# Sequence variants of a minibinder against a Bacteroidales DUF4252 protein

The target was a DUF4252 domain-containing protein from Bacteroidales.

Target sequence: MKRIVWLLSFCLCCIWAEAQEGLQIAQLFDGRYAHRKDAVEVLVKGRKLKPYQLALFRSLTLQADLAEQRFIERLVEADAARATDKESGKVGGRLYYGFFCIPGEKSPFRYIFFKNKALTSPENPEITLVYMEGEATLEELKRMFE

Starting binder sequence: EDVIIIIRVIVTNPNIIRKVKKAYRIVADASSKGSSIEFKKGGRITVTFDDVDDRIAFGIMLIIIFFKE

Folding the sequences together gives this model.
Amino acid sequence: MKRIVWLLSFCLCCIWAEAQEGLQIAQLFDGRYAHRKDAVEVLVKGRKLKPYQLALFRSLTLQADLAEQRFIERLVEADAARATDKESGKVGGRLYYGFFCIPGEKSPFRYIFFKNKALTSPENPEITLVYMEGEATLEELKRMFE
Amino acid sequence: EDVIIIIRVIVTNPNIIRKVKKAYRIVADASSKGSSIEFKKGGRITVTFDDVDDRIAFGIMLIIIFFKE
């Protein structure tokens, strides 16, 4: 019952959210990969994240062909243009990795961490995208991923 | 009670399977609580931890391993 109500509300919010200050990467978490083989989505939320100074920790990992890679890169780069603090690297003009900090609304910070392994290992076309919200600093979060 | 962990894994790729196993091993080896990992028909992997803090640690470790490796 709650899932049916959520779906109806989500559809209406999606229409209005595209006119809002939301993130472009939000559409990657709208269920489009729910039945995709070898796609892994993780969502961690709630009070047990307080030791990490986070309110939300989620990710998408998938084996992406070139068209999918370009699509995801475009969304990440569009959101990264809003970053107030960042570190990134490119290979051949294409985004290889990025750590982007964007001002938050309910939380002080929103983070986008991105890596496209296809650029250094063509046989492993794995993209990982991580989205986080909370009070943690960029340097604290980068240490978790070292 | 407000912790939501949604990990949905349907995998046939050996590199994904290896990373899931690695994340599981790291968390399970550091815990004194019960856990299990089961590989089912159709590429489903079921990971369980008796302790919710271990479930959170697994989700976080999995994200980190996917990002780093």

Every structure and binding outcome here came from prediction rather than measurement.

1. The first design introduced I4S and F66R into the starting binder. Strand residue I4 had grazed target L43, V44 and K45, while F66, in the second helix, had rested against target V40 and T61 and hydrogen-bonded through its backbone to K117 and T128. The mutated binder was predicted to bind far less readily and was set aside. It could not be placed reliably on the target, so any explanation is tentative, but a charge beside target V40 may have been costly.

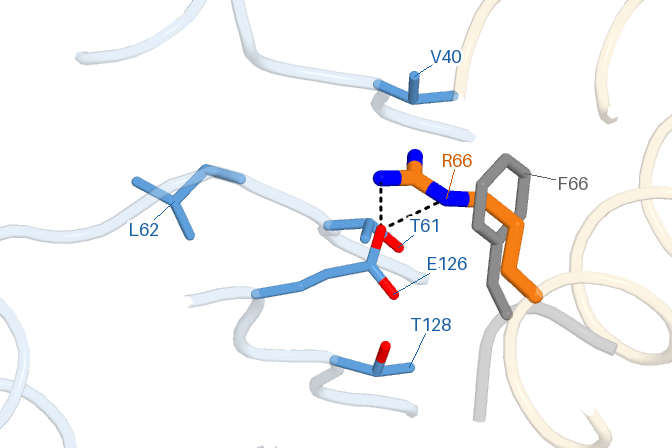
F66R near target V40, T61, L62, E126 and T128, with the old side chain gray, the new one orange and target residues blue. The close-ups each come from a single predicted structure, whose polar contacts are dashed; only those that persist from model to model count as bonds in the text.

2. I6E and I63T were made in the parent sequence (the best so far, here still the start). Binder I6 had paired its backbone with target L43, and I63, in the second helix, had contacted target V42, F57, S59, V130 and F145. The predicted consequence was a gain in complex formation, and this design became the parent sequence. E6 paired with target E41, while T63 lost V42, kept the other contacts and hydrogen-bonded to target S59. Threonine plausibly suited a serine in otherwise nonpolar surroundings, although binder R8 also gained a salt bridge to target E41.

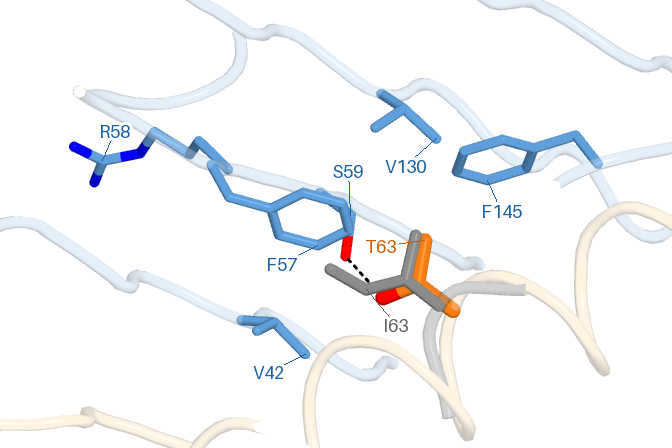
I63T among target V42, F57, R58, S59, V130 and F145.

3. N13Y and F66Y placed two tyrosines on the binder. Loop residue N13 had brushed target D38 and Q63, and F66 had lain against target V40, T61 and E126, with a backbone hydrogen bond to K117. Predicted affinity decreased relative to the parent sequence. Y13 only skimmed target D38 and Y66 kept the phenylalanine's contacts, while binder I16 lost contact with target D38. These small changes did not clearly explain the decline.

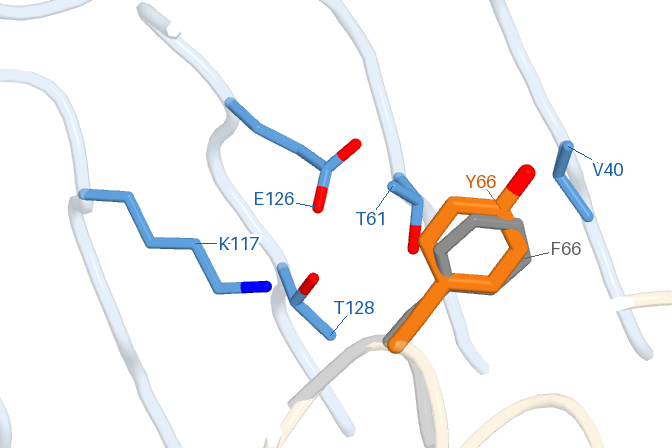
F66Y beside target V40, T61, K117, E126 and T128.

4. E1D and N13S altered two loop residues with marginal contacts, E1 to target K45 and N13 to target D38 and Q63. Modelled engagement of the target persisted essentially unchanged, and the parent sequence was kept. D1 made no stable contact, while S13 formed a backbone hydrogen bond to target D38. Both side chains were probably too peripheral for such mild substitutions to matter.

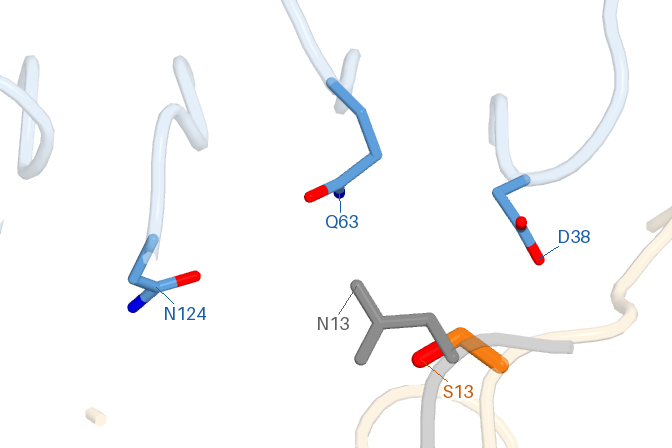
N13S near target D38, Q63 and N124.

5. I64Y and F67E changed the end of the second helix. I64 had touched target M144 and F145, and F67 had sat among target F99, F113, F114, K115, T128 and F145. With these mutations, the binder was expected to bind far less readily than the parent sequence. No dependable model of the complex emerged. Burying a carboxylate in an aromatic pocket was a likely cause, though the bulkier tyrosine may have contributed.

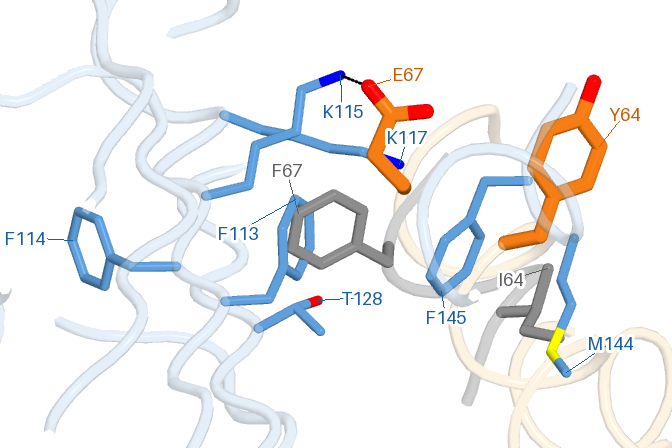
F67E and I64Y with target F113, F114, K115, K117, T128, M144 and F145.

6. E6I and K68Q removed two charges. E6 had paired with the backbone of target E41, while K68 had leaned on target F145 and hydrogen-bonded to the E146 backbone. The pair made no appreciable difference to predicted complex formation and was not adopted. I6 paired with and touched target L43, and Q68 reproduced the lysine's contacts. That isoleucine could return at position 6 pointed to I63T as the useful mutation in design 2, although K68Q prevented a clean comparison.

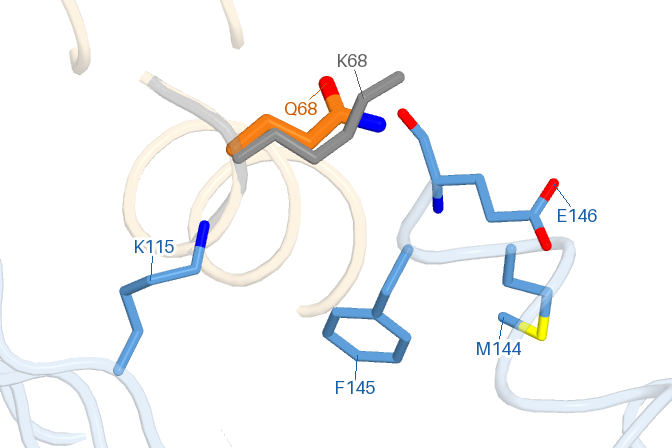
K68Q beside target K115, M144, F145 and E146.

7. R8K and V9I modified neighbouring strand residues. R8 had touched target A34, hydrogen-bonded to its backbone and formed a salt bridge with E41, whereas V9 had scarcely reached target D38. Computed affinity increased, and this design became the parent sequence. K8 hydrogen-bonded to the backbones of target Y33, R36 and A39, touched A34 and E41, and paired its main chain with E41. I9 lay against target V40. Lysine's compact ammonium group may have fitted the loop's carbonyls while isoleucine added nonpolar contact, but their contributions were not separated.

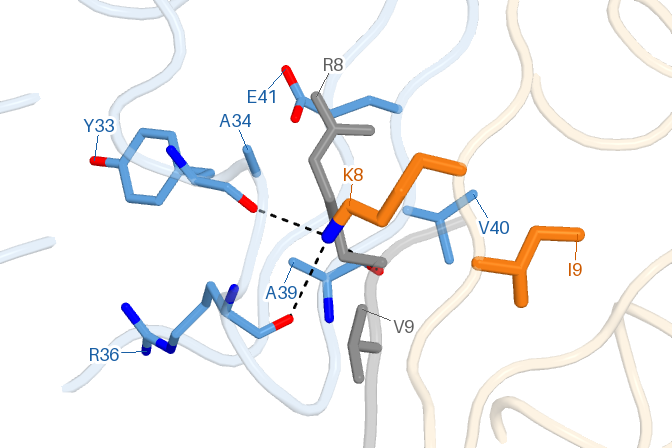
R8K and V9I, with the old binder laid onto the new pose, near target Y33, A34, R36, A39, V40 and E41.

8. I5F and K8V were made in the same strand. I5 had contacted target V44, and K8 had bonded to target Y33, R36, A39 and E41. Predicted engagement of the target waned relative to the parent sequence. F5 touched target V42 and paired with L43, but V8 made only glancing contacts, and binder D2 and I4 lost backbone bonds to target R47 and K45. Valine's inability to donate side-chain hydrogen bonds was one likely cause, and F5 may also have disturbed the strand pairing.

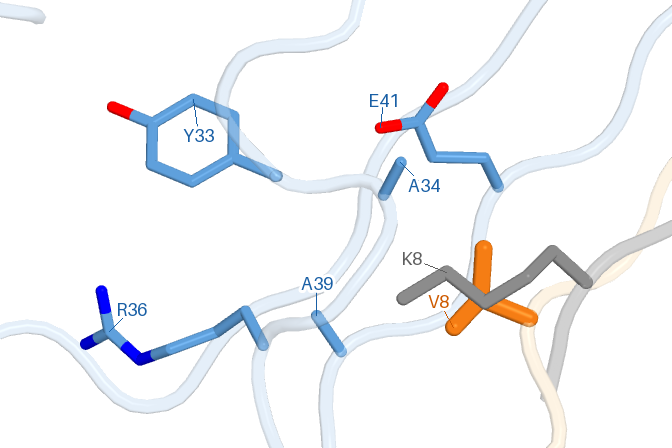
K8V near target Y33, A34, R36, A39 and E41.

9. V3L and E6M replaced strand residues that had lain against target K48 and L43, respectively, E6 also pairing with the L43 backbone. The binder was predicted to bind much as before, so the parent sequence stood. L3 and M6 preserved those contacts. Position 6 seemed to act mainly through its backbone, with no need for a negative charge.

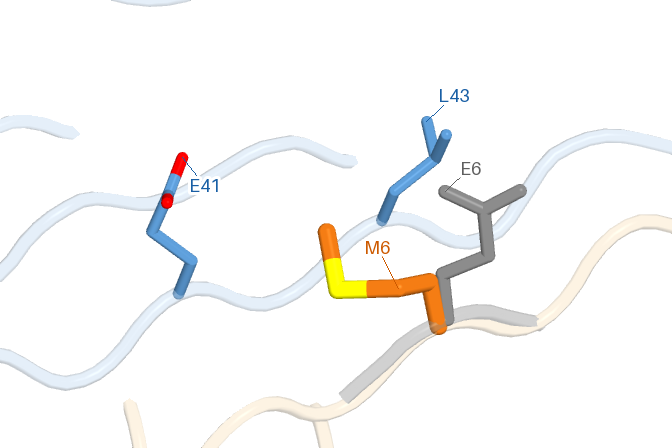
E6M beside target E41 and L43.

10. E6H was combined with V52R in the second helix. E6 had paired with and touched target L43, and V52 had rested on target K48. The computed result was a loss in complex formation against the parent sequence. H6 only grazed the target strand, R52 found no stable partner, and binder K8 lost its bonds to target Y33 and R36. Histidine may have loosened the strand pairing, or arginine may have been repelled by target K48.

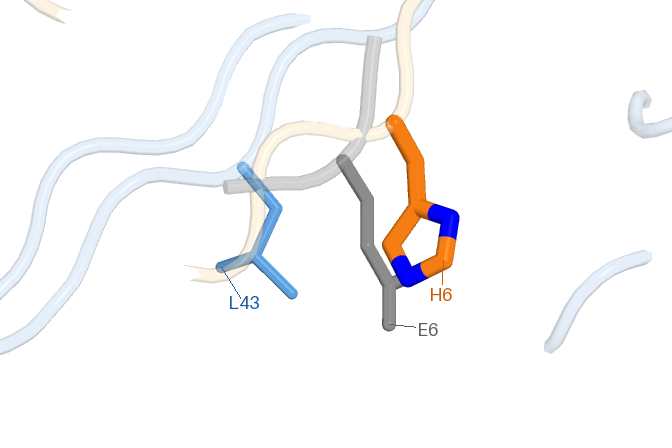
E6H beside target L43.

11. E6I was next paired with I10N. E6 had engaged target L43, while I10 had lain along target H35 and K37 and formed backbone hydrogen bonds with D38 and A39. Predicted affinity fell below that of the parent sequence. I6 kept the contacts with target L43, but N10 retained only the bond to target D38. Since E6I had been tolerated in design 6, I10N was the likelier cause, perhaps because asparagine offers less nonpolar surface and favors strands less.

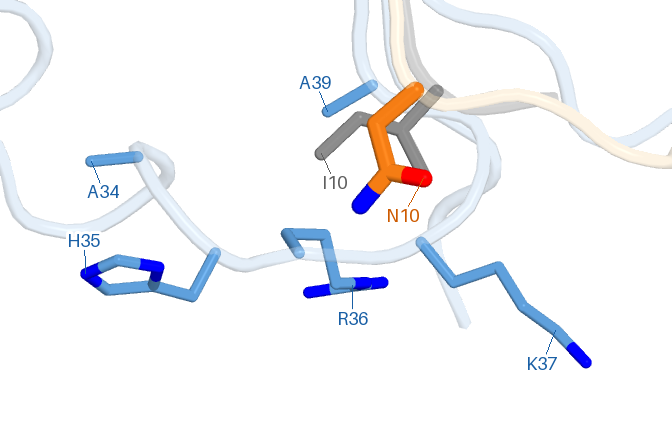
I10N near target A34, H35, R36, K37 and A39.

12. T12D and F67L affected separate regions. Loop residue T12 had hydrogen-bonded to target D38, and F67 had occupied the target's aromatic pocket. Modelled engagement weakened compared with the parent sequence. D12 gained a salt bridge to target K37 but brought its charge close to D38. L67 touched target F113, T128, V130 and F145, yet no longer reached F99 or F114. Either repulsion or an underfilled pocket could have outweighed the new salt bridge.

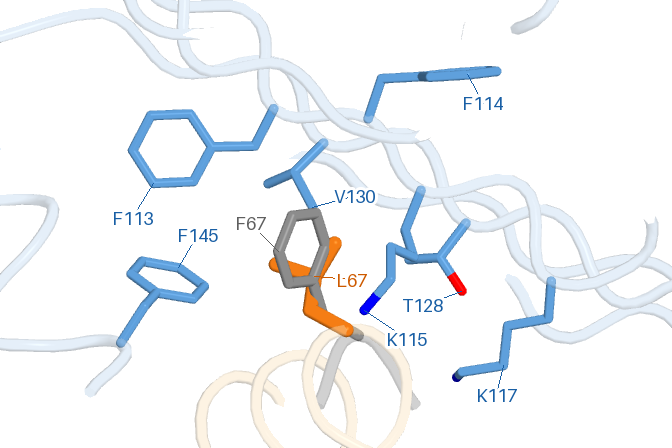
F67L among target F113, F114, K115, K117, T128, V130 and F145.

13. I60F and K68R enlarged two residues of the second helix. I60 had contacted target Y52 and F57, and K68 had contacted target F145 and E146. This binder was expected to bind about as readily as the parent sequence, which was retained. F60 additionally reached target L49 and R68 kept the lysine's contacts, but binder I56 lost target Y52. The larger ring may simply have traded one contact for another.

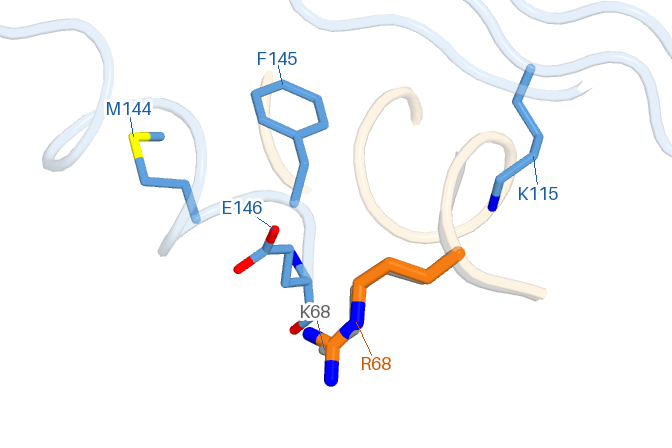
K68R beside target K115, M144, F145 and E146.

14. K68R was also combined with I4Y. I4 had paired with the backbone of target K45, and K68 had lain against target F145 and E146. Predicted complex formation was little different, and neither mutation was carried forward. Y4 kept the pairing and touched target L43 and K45, while binder E6 lost its side-chain contact with L43. R68 hydrogen-bonded to the backbones of target M144 and E146. Both positions appeared to accommodate larger side chains without benefit.

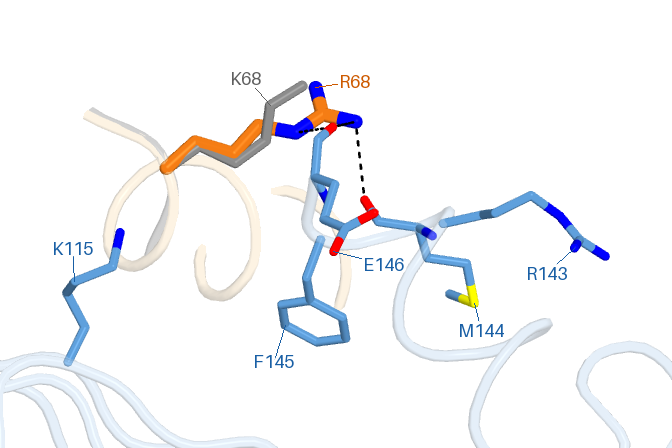
K68R with target K115, R143, M144, F145 and E146.

15. V11R and I16S replaced two nonpolar residues. V11, at the strand's end, had contacted target D38, and I16, in the first helix, had contacted target D38 and Q63. Computed affinity decreased relative to the parent sequence. R11 paired with target K37, bringing two positive charges together, S16 only brushed target E126, and binder I10 lost its backbone bond to target D38. Repulsion and reduced packing were both plausible causes.

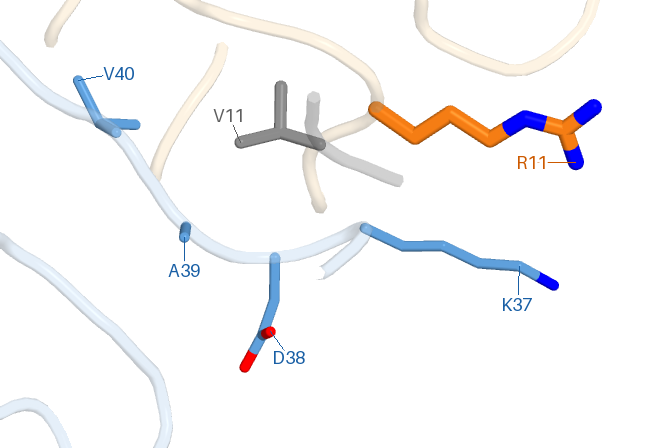
V11R near target K37, D38, A39 and V40.

16. I16V and I56V each shortened a helical side chain by one carbon. I16 had touched target D38 and Q63, and I56 had spanned target V44, K48 and Y52. Predicted engagement of the target waned, and the parent sequence was kept. V16 made only faint contacts, while V56 held on to target V44 alone. One or both positions probably needed the reach of isoleucine.

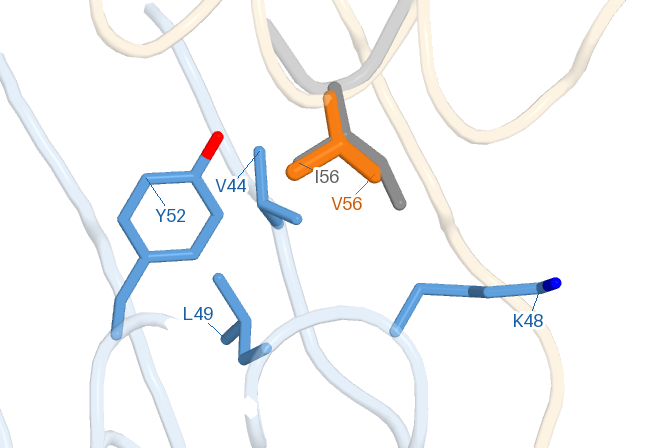
I56V beside target V44, K48, L49 and Y52.

The best sequence overall was design 7, which carried I6E, R8K, V9I and I63T. It had a confidently modelled interface and was predicted to bind far better than the start.

Final binder sequence: EDVIIEIKIIVTNPNIIRKVKKAYRIVADASSKGSSIEFKKGGRITVTFDDVDDRIAFGIMLTIIFFKE

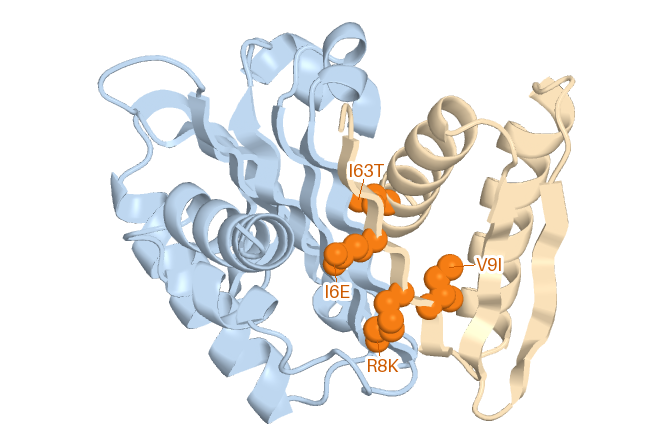
The whole final complex, with the target pale blue, the binder pale orange and side chains that differ from the start as orange spheres.

The predictions favored a binder whose strand paired with the target from D38 to K45 and whose second helix covered the adjoining nonpolar surface. On the strand, they favored lysine at position 8 to bond with the target's backbone, and branched nonpolar residues at 9 to 11. On the helices, they favored isoleucine at 16 and 56, a nonpolar residue at 60, threonine at 63 beside target S59, and phenylalanine at 66 and 67, the latter filling the aromatic pocket. Binder positions 3, 6 and 68 were more permissive. Disfavored designs put charge at 66 or 67, placed like charges near target K37, D38 or K48, or shortened the side chains at 8, 16, 56 or 67. Because mutations were always made in pairs, each single-position preference remains an inference.